Designing a minibinder against a Liquorilactobacillus DUF4828 domain

This site asks a binder to handle grease and charge in the same small area. Aromatic and aliphatic side chains on the target's strands and loops lie among aspartates and arginines. Covering the nonpolar surface can be rewarding, but any polar group covered along with it loses its water and needs a new partner. The target is a DUF4828 domain-containing protein from Liquorilactobacillus, and the sequence used may represent a single domain of it. All structures and binding outcomes here are predictions from a model, and none has been measured in an assay.

The target sequence is: MNISNRYIGKWNFKDDINGRVHILQITKTLNILIDNRELPGKIVHLDEKELLFLDTYGYHLRVDVSEDRPISLFDEADNQVYPVTRCENLGKTEVTKGK

The starting binder, a helical protein of 84 residues, is: MSFYEQALEVIMARLKEIEVEPTEEMLDLVEEFINVIVNADGRLSEKFLKFISPLPYDEQRIFKSLLEELKKKFPEEIERKFSN

Computed backbone of the complex, before any changes:
């Protein structure tokens, strides 16, 4: 099953406090890092529409998917939903677009 | 025992429970956190957000958990800090 592949990667989101950009990283082993710091916890649910993670502090993170792409992060510690976008490599999309 | 000392005891127990190592940096932050609570003057919500805003995202979650624990252990005292 390639269900987890849609979640693997690096995703930008902005907090409400400072407007700072944070990086959510989900690794191939489904570890979760925020700003290169590992968030301790475990995956409690994973399917094609959501990834639900429970940290050791007692808060859930939920990554929601639309069209096989993460679109939002719900953070229970903030009671907030943050839009996410894939972190761009310094890709030259006009160079690599052969479509 | 002062509220400061009682809060510190609760926080240290919670840090152990949630498996956060009490590094020197973390202990300095805990001291600052308790002072924010003690000096809240009815504006704890605003002052707490300002306290956590410069912290790494994972540390913000730690202090949110610590605040919830203090609300559980000292519900009347903490509630006054939000609204008085």
């Amino acid at each position: 099953m390639n269900i987890s592949n849609r979640y693997i990667g690096k995703w930008n989101f902005k907090d409400d406090i400072n407007g700072r950009v944070h990086i959510l990283q989900i690794t191939k082993t489904l570890n979760i890092l925020i700003d290169n710091r590992e968030l301790p916890g475990k995956i409690v649910h994973l399917d094609e529409k959501e990834l639900l993670f429970l940290d050791t502090y007692g808060y859930h993170l939920r990554v929601d998917v639309s069209e096989d792409r993460p679109i939002s992060l719900f953070d229970e510690a903030d009671n907030q939903v943050y839009p996410v976008t894939r972190c761009e490599n310094l890709g030259k999309t006009e160079v690599t677009k052969g479509k | 025992m002062s509220f400061y000392e009682q809060a510190l005891e609760v926080i240290m127990a919670r840090l152990k429970e949630i498996e956060v190592e009490p590094t020197e940096e973390m202990l300095d932050l805990v001291e600052e956190f308790i002072n924010v609570i003690v000096n809240a003057d009815g504006r704890l919500s605003e002052k707490f957000l300002k306290f956590i805003s410069p912290l790494p995202y994972d540390e913000q979650r730690i202090f949110k958990s610590l605040l919830e624990e203090l609300k559980k252990k000292f519900p009347e005292e903490i509630e006054r800090k939000f609204s008085n």

The binder leads with its fourth helix. Its Tyr57 lies against target Phe13, His22 and Ile34, its Arg61 and Lys64 reach target aspartates, and its Asp58 and Glu59 pair with target Arg37. The target has a Tyr57 of its own, which sits in a loop and meets the binder's first and fourth helices. Every mutation is made in the binder, and each trial is compared with the parent sequence, meaning the best design up to that point.

The first trial changes proline 56 to glutamine, and predicted affinity is higher. The position is in the loop leading into the fourth helix, and both residues rest against target Arg37. Glutamine is more flexible and more polar than proline, which may suit a charged neighbour, but the contacts themselves do not explain the gain. Gln56 enters the parent sequence.

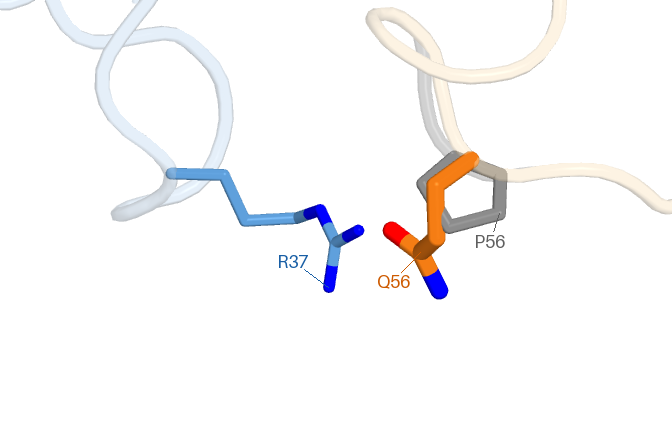
Proline 56 to glutamine beside target Arg37, with the old side chain in gray, the new one in orange and target residues in blue. Throughout, dashed lines are the polar contacts of just the one model drawn; some don't hold up in repeat predictions, and the text doesn't count them.

Trial 2 changes lysine 64 to isoleucine, and predicted affinity is much lower. From the fourth helix, lysine lies against target Tyr59 and Ala77 and forms a salt bridge with target Asp78. Isoleucine keeps the nonpolar contacts, but the salt bridge goes, as do the hydrogen bonds from this position's backbone to target Tyr59 and from binder Tyr57 to target Asp78. Lysine offers a hydrocarbon stem and a charged tip, and the stem alone appears insufficient.

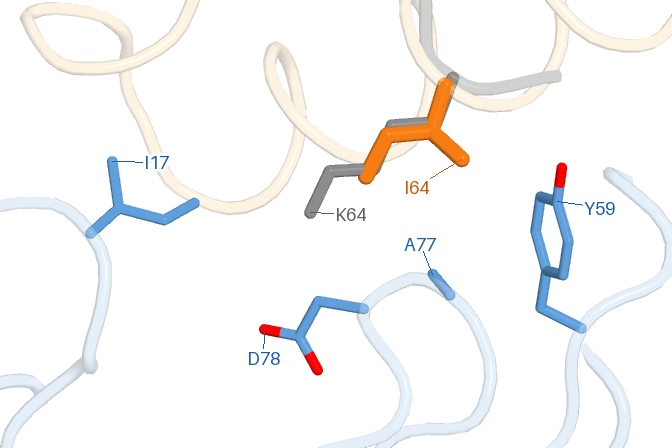
Lysine 64 to isoleucine, with target Tyr59, Ala77 and Asp78.

With serine 65 to asparagine, in trial 3, predicted affinity falls a long way. Serine, also in the fourth helix, hydrogen bonds to the backbone of target Tyr57, while its own backbone bonds to target Tyr59. Asparagine keeps both bonds and adds packing against Tyr59. The losses lie elsewhere: binder Arg14 gives up its bond to the target Tyr57 backbone, binder Tyr57 its bond to target Asp78, and binder Arg61 its contact with target Leu39. A larger side chain here probably nudges the surrounding interface out of place.

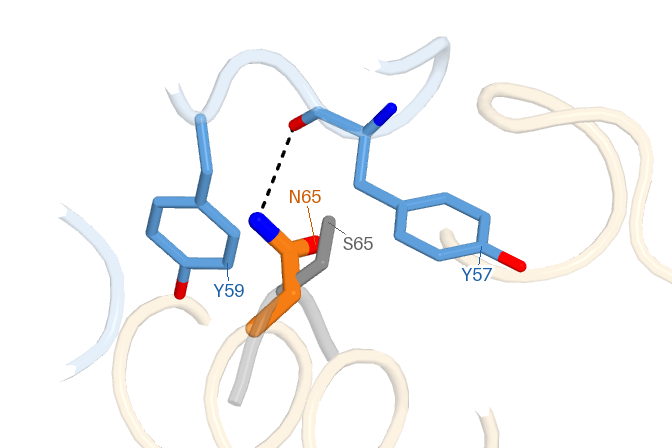
Serine 65 to asparagine, with target Tyr57 and Tyr59.

Trial 4, proline 54 to leucine, leaves predicted affinity about the same. This loop proline only grazes target Arg20, and leucine finds no lasting partner. A hydrogen bond from the binder Ser53 backbone to Arg20 disappears at no evident cost. The parent sequence keeps its proline.

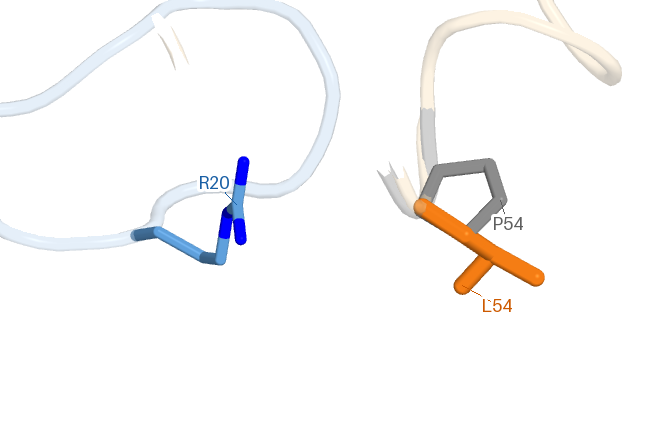
Proline 54 to leucine, near target Arg20.

In trial 5, arginine 61 to threonine lowers predicted affinity. Arginine extends from the fourth helix across target Leu39, Tyr57, Leu61 and Ala77 and forms salt bridges with target Asp55 and Asp75. Threonine reaches only target Tyr57 and Tyr59, and binder Lys64 and Ser65 each lose a contact with the latter. A short, neutral side chain presumably leaves the aspartates without a countercharge.

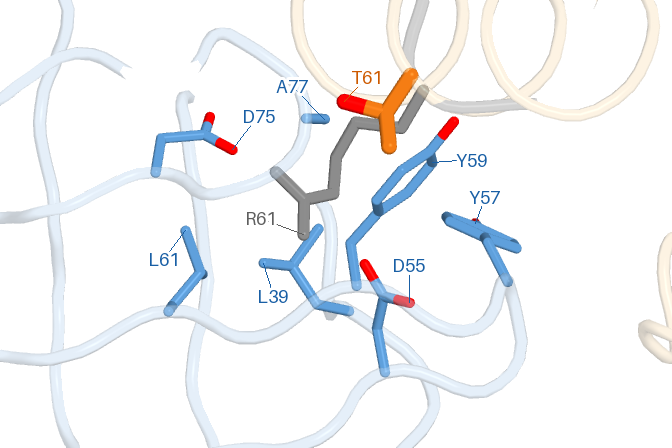
Arginine 61 to threonine, with target Leu39, Asp55, Tyr57, Tyr59, Leu61, Asp75 and Ala77.

Trial 6 combines isoleucine 18 to glutamate with isoleucine 62 to valine, and predicted affinity is far lower. These positions, in the first and fourth helices, both touch target Tyr57 before and after the change. Binder Ser65 gains contact with that tyrosine, but binder Arg14 loses its bond to the tyrosine's backbone, and binder Arg61 comes away from both the tyrosine and target Ala77. Placing a charge by the ring or trimming its nonpolar cover could each be costly, and this trial cannot separate them.

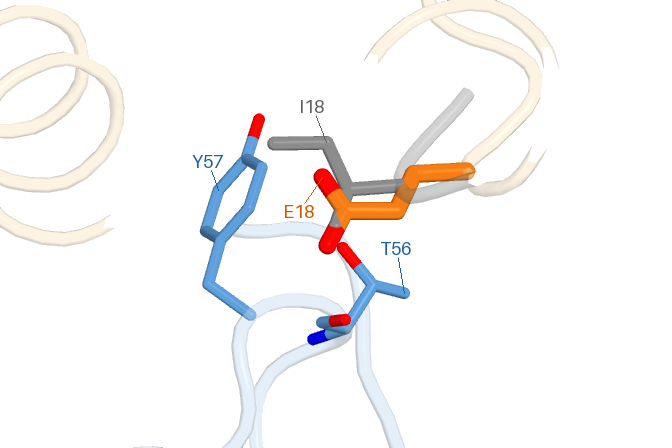
Isoleucine 18 to glutamate, with target Thr56 and Tyr57.

Glutamine 60 to arginine, in trial 7, gives higher predicted affinity. The glutamine, in the fourth helix, merely brushes target Ile17 and Arg20. Arginine lies against Ile17 and forms a salt bridge with target Asp15, which seems to outweigh bringing a positive charge close to Arg20. Elsewhere, binder Ile18 meets target Thr56, binder Val20 meets target Tyr57, and binder Lys64 bonds to the backbone of target Ala77, although the binder Ser53 backbone lets go of Arg20. Arg60 joins Gln56 in the parent sequence.

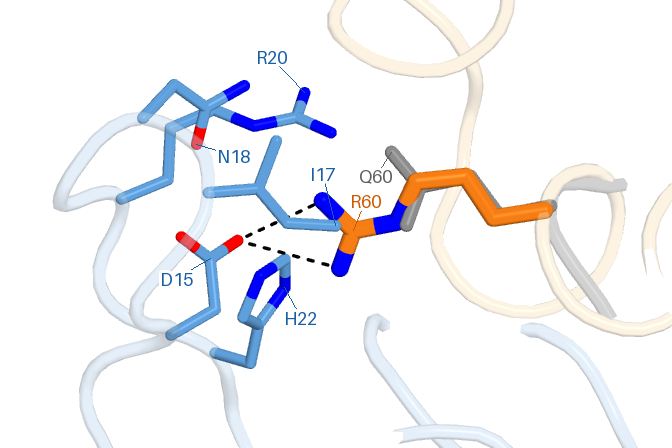
Glutamine 60 to arginine, with target Asp15, Ile17, Asn18, Arg20 and His22.

Trial 8 pairs isoleucine 18 to serine with tyrosine 57 to arginine, and predicted affinity drops steeply. Serine gives up packing against target Thr56 and adds a hydrogen bond to that residue's backbone. Arginine still touches target Phe13, His22 and Ile34, and replaces the tyrosine's hydrogen bond to target Asp75 with salt bridges to target Asp15, Asp16, Asp75 and Asp78. Binder Arg60 gains target Asp16 but leaves Ile17. Either mutation could be responsible, yet the lesson holds that added salt bridges do not guarantee improvement, perhaps because charged groups must shed water to form them.

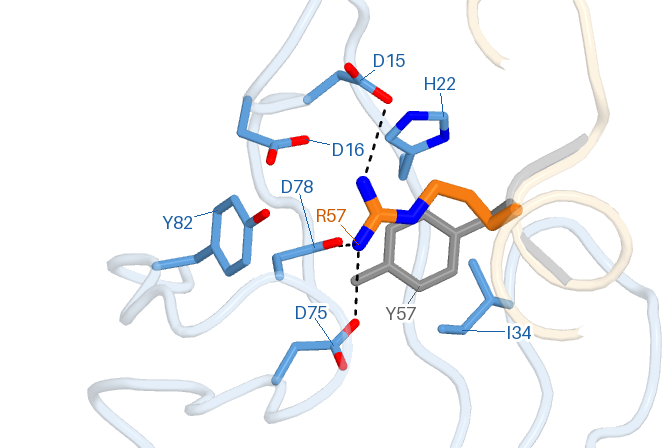
Tyrosine 57 to arginine, with target Asp15, Asp16, His22, Ile34, Asp75 and Asp78.

Trial 9 changes arginine 61 to asparagine, and predicted affinity is lower. Of the arginine's partners, only target Tyr57 remains. The salt bridges to target Asp55 and Asp75 vanish, along with a hydrogen bond to the target Tyr59 backbone, and binder Tyr57 exchanges contact with target His22 for Leu39. Polarity without length or charge seems a poor substitute.

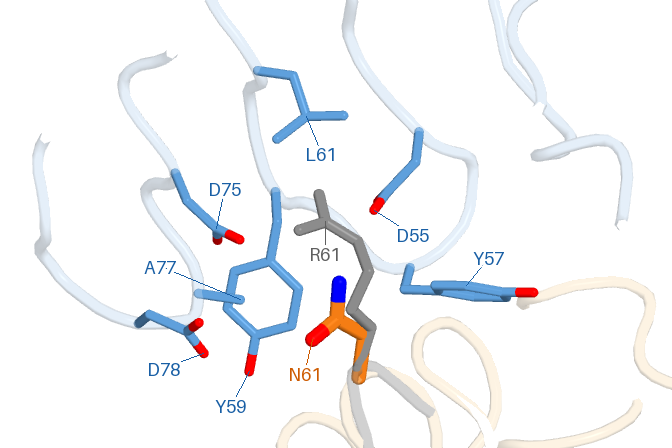
Arginine 61 to asparagine, with target Asp55, Tyr57, Tyr59, Leu61, Asp75 and Ala77.

In trial 10, arginine 14 to phenylalanine together with tyrosine 57 to leucine yields lower predicted affinity. Arg14, in the first helix, hydrogen bonds to the backbone of target Tyr57, whereas phenylalanine makes no stable contact. Leucine preserves the packing against target Phe13, His22 and Ile34 but has no hydroxyl for Asp75. Binder Ile18 also parts from target Thr56, and binder Val20 from target Tyr57. Each mutation removes a hydrogen bond, so the loss cannot be assigned to one.

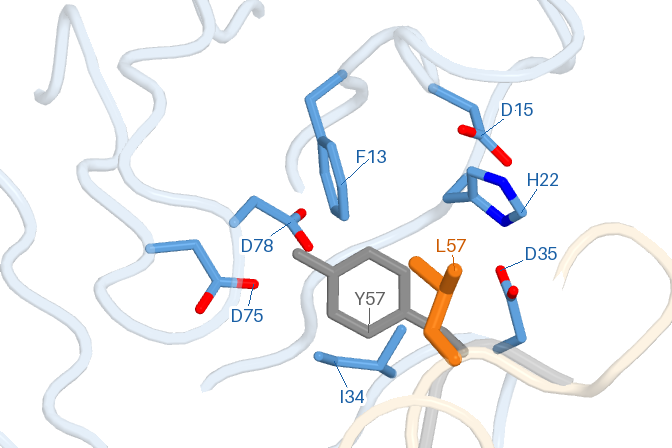
Tyrosine 57 to leucine, with target Phe13, His22, Ile34 and Asp75.

Trial 11 changes only tyrosine 57 to aspartate, and predicted affinity is much lower. Aspartate still touches target Ile34, but it loses Phe13 and His22 and puts a negative charge near target Asp75, where the tyrosine made a hydrogen bond. Binder Ile18 and Val20 again lose contacts with the target's Thr56 and Tyr57 loop. Lost aromatic packing and charge repulsion probably both contribute.

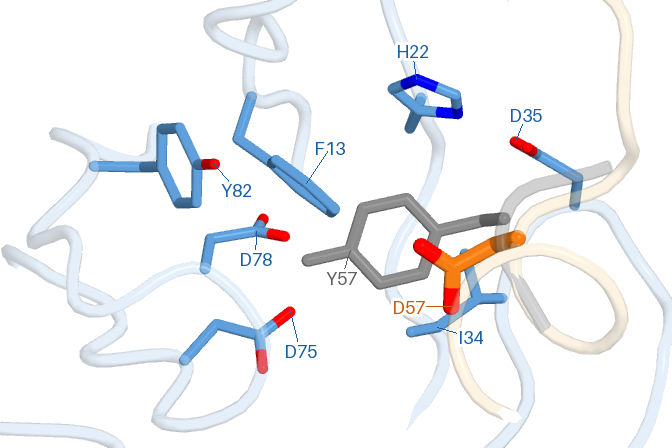
Tyrosine 57 to aspartate, with target Phe13, His22, Ile34, Asp75 and Asp78.

Serine 65 to valine, in trial 12, sends predicted affinity sharply lower. Valine lies against target Tyr57 and Tyr59 but makes neither of the serine's hydrogen bonds. Binder Arg14 again loses its bond to the target Tyr57 backbone, and binder Ile18 leaves target Thr56. Asparagine fares badly here even with the local bonds intact, so the shared problem is plausibly size.

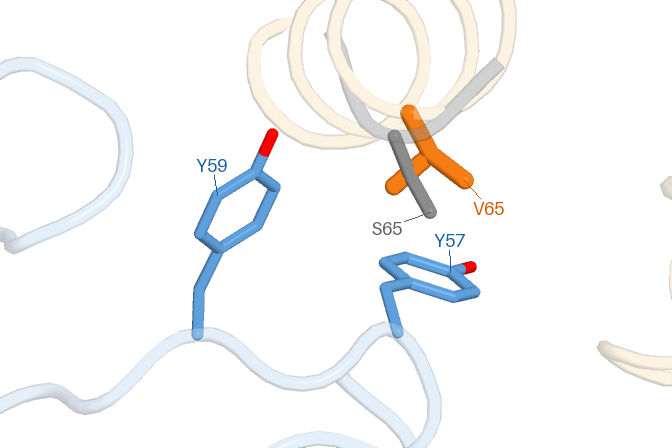
Serine 65 to valine, with target Tyr57 and Tyr59.

For arginine 61 to glutamine, in trial 13, predicted affinity is far lower. Glutamine touches only target Tyr57, with no bridge to target Asp55 or Asp75, and binder Ile18 loses its hold on target Thr56. A longer neutral amide apparently cannot replace the positive charge either. The contacts do not clearly show why it costs more than asparagine.

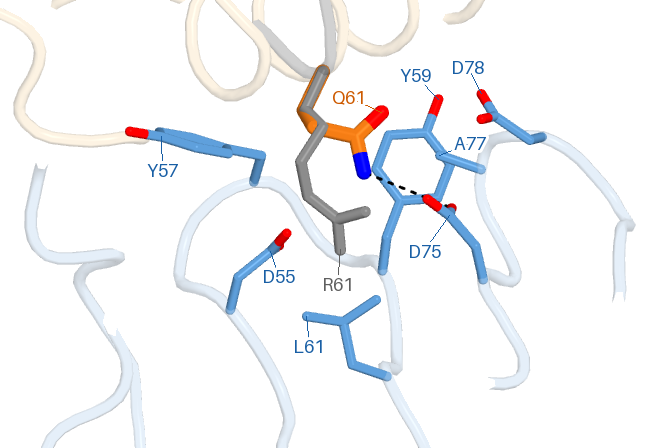
Arginine 61 to glutamine, with target Asp55, Tyr57, Tyr59, Leu61, Asp75 and Ala77.

Trial 14 changes isoleucine 52 to methionine, and predicted affinity is essentially unchanged. From the third helix, isoleucine makes only glancing contact with target Ile17, and methionine makes none that persists. The position seems peripheral, and the parent sequence retains isoleucine.

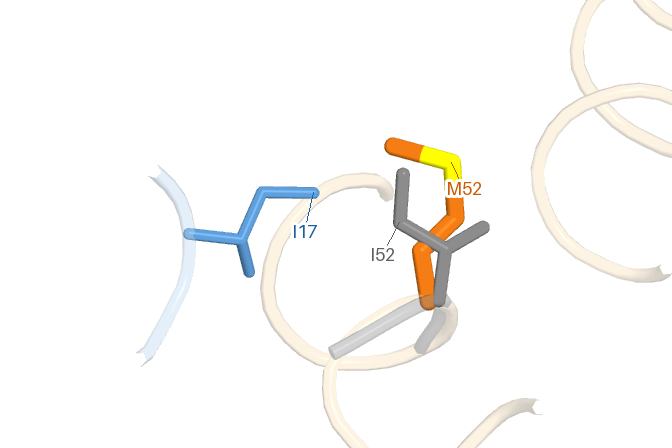
Isoleucine 52 to methionine, near target Ile17.

Trial 15 combines isoleucine 18 to methionine with leucine 49 to alanine, and predicted affinity is higher. Methionine preserves the isoleucine's packing against target Thr56 and Tyr57 and its backbone hydrogen bond to Thr56. Binder Glu19 now also touches Thr56, and binder Ser65 settles against target Tyr59. Position 49, in the third helix, has no lasting target contact in either form. A flexible methionine may fit the target loop better, or alanine may alter the binder's internal packing, and neither is tested alone. Both mutations pass into the parent sequence.

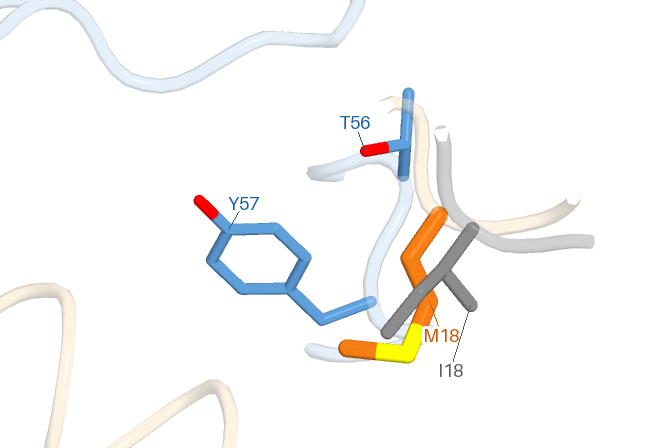
Isoleucine 18 to methionine, with target Thr56 and Tyr57.

With proline 54 to threonine, in trial 16, predicted affinity stays about level. Like leucine, threonine loses the proline's faint contact with target Arg20. Binder Arg60 is no longer close to that like charge, and binder Arg61 gains contact with target Tyr59, without evident benefit. This loop position appears tolerant, and proline stays.

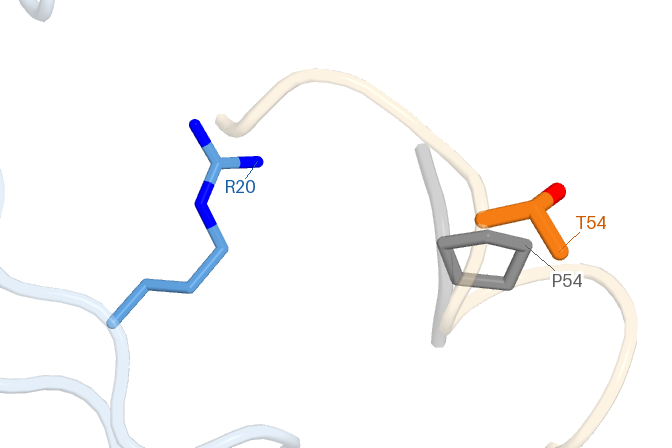
Proline 54 to threonine, near target Arg20.

Trial 17 joins isoleucine 52 to phenylalanine with lysine 64 to glutamate, and predicted affinity is much lower. Phenylalanine makes no stable target contact. Glutamate holds on to target Tyr59 but loses the packing and hydrogen bond with target Ala77 and the salt bridge to Asp78. Given the earlier single mutations at these positions, the charge reversal is the likelier cause, though an effect of phenylalanine cannot be excluded.

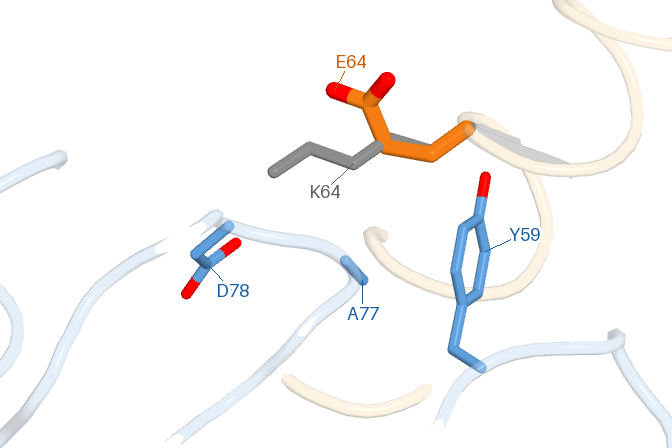
Lysine 64 to glutamate, with target Tyr59, Ala77 and Asp78.

In trial 18, arginine 61 to isoleucine leaves predicted affinity far lower. Isoleucine lies against target Tyr57, Tyr59 and Ala77, but misses Leu39 and Leu61 and offers nothing to Asp55 or Asp75. Binder Tyr57 loses contact with target His22 and its bond to Asp78, while binder Arg60 gains a bond to His22. Every replacement at position 61 sacrifices both reach and positive charge, which likely explains their common decline.

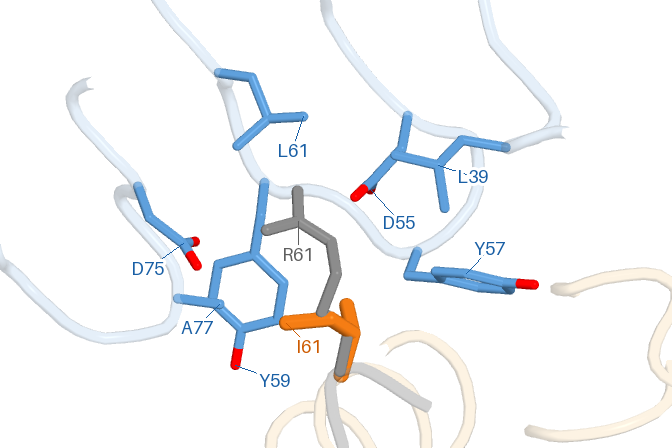
Arginine 61 to isoleucine, with target Leu39, Asp55, Tyr57, Tyr59, Leu61, Asp75 and Ala77.

The best design overall comes from trial 15 and carries Met18, Ala49, Gln56 and Arg60. Its predicted affinity is much higher than that of the starting binder, and its interface is modelled with confidence.

Its sequence is: MSFYEQALEVIMARLKEMEVEPTEEMLDLVEEFINVIVNADGRLSEKFAKFISPLQYDERRIFKSLLEELKKKFPEEIERKFSN

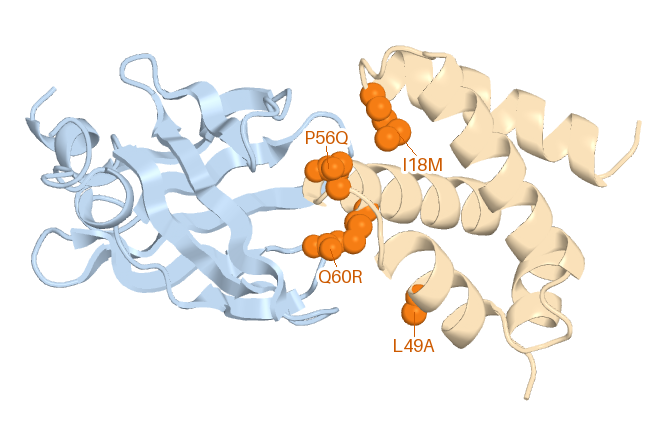
The final complex, with the target in pale blue, the binder in pale orange and the side chains that differ from the start as orange spheres.

Against this target, the predictions favor a fourth helix whose side chains combine nonpolar surface with a well-placed polar tip. Binder position 57 does best as tyrosine, covering target Phe13, His22 and Ile34 while hydrogen bonding to Asp75 and Asp78. Long, positive side chains suit the target's aspartates: binder Arg60 for Asp15, Arg61 for Asp55 and Asp75, and Lys64 for Asp78. Binder position 65 appears to need the small hydroxyl side chain of serine.

Around target Tyr57, the best design keeps nonpolar cover from binder Met18, Val20 and Ile62 and a hydrogen bond from Arg14, although the trials do not isolate their separate worth. Beside target Arg37, glutamine is preferred to proline at binder position 56, next to the untested acidic pair Asp58 and Glu59. Binder positions 52 and 54 seem to offer little. The predictions argue against negative charge facing the target's aspartates, neutral replacements at binder positions 61 and 64, and extra bulk at 65, even when the new side chain makes contacts of its own.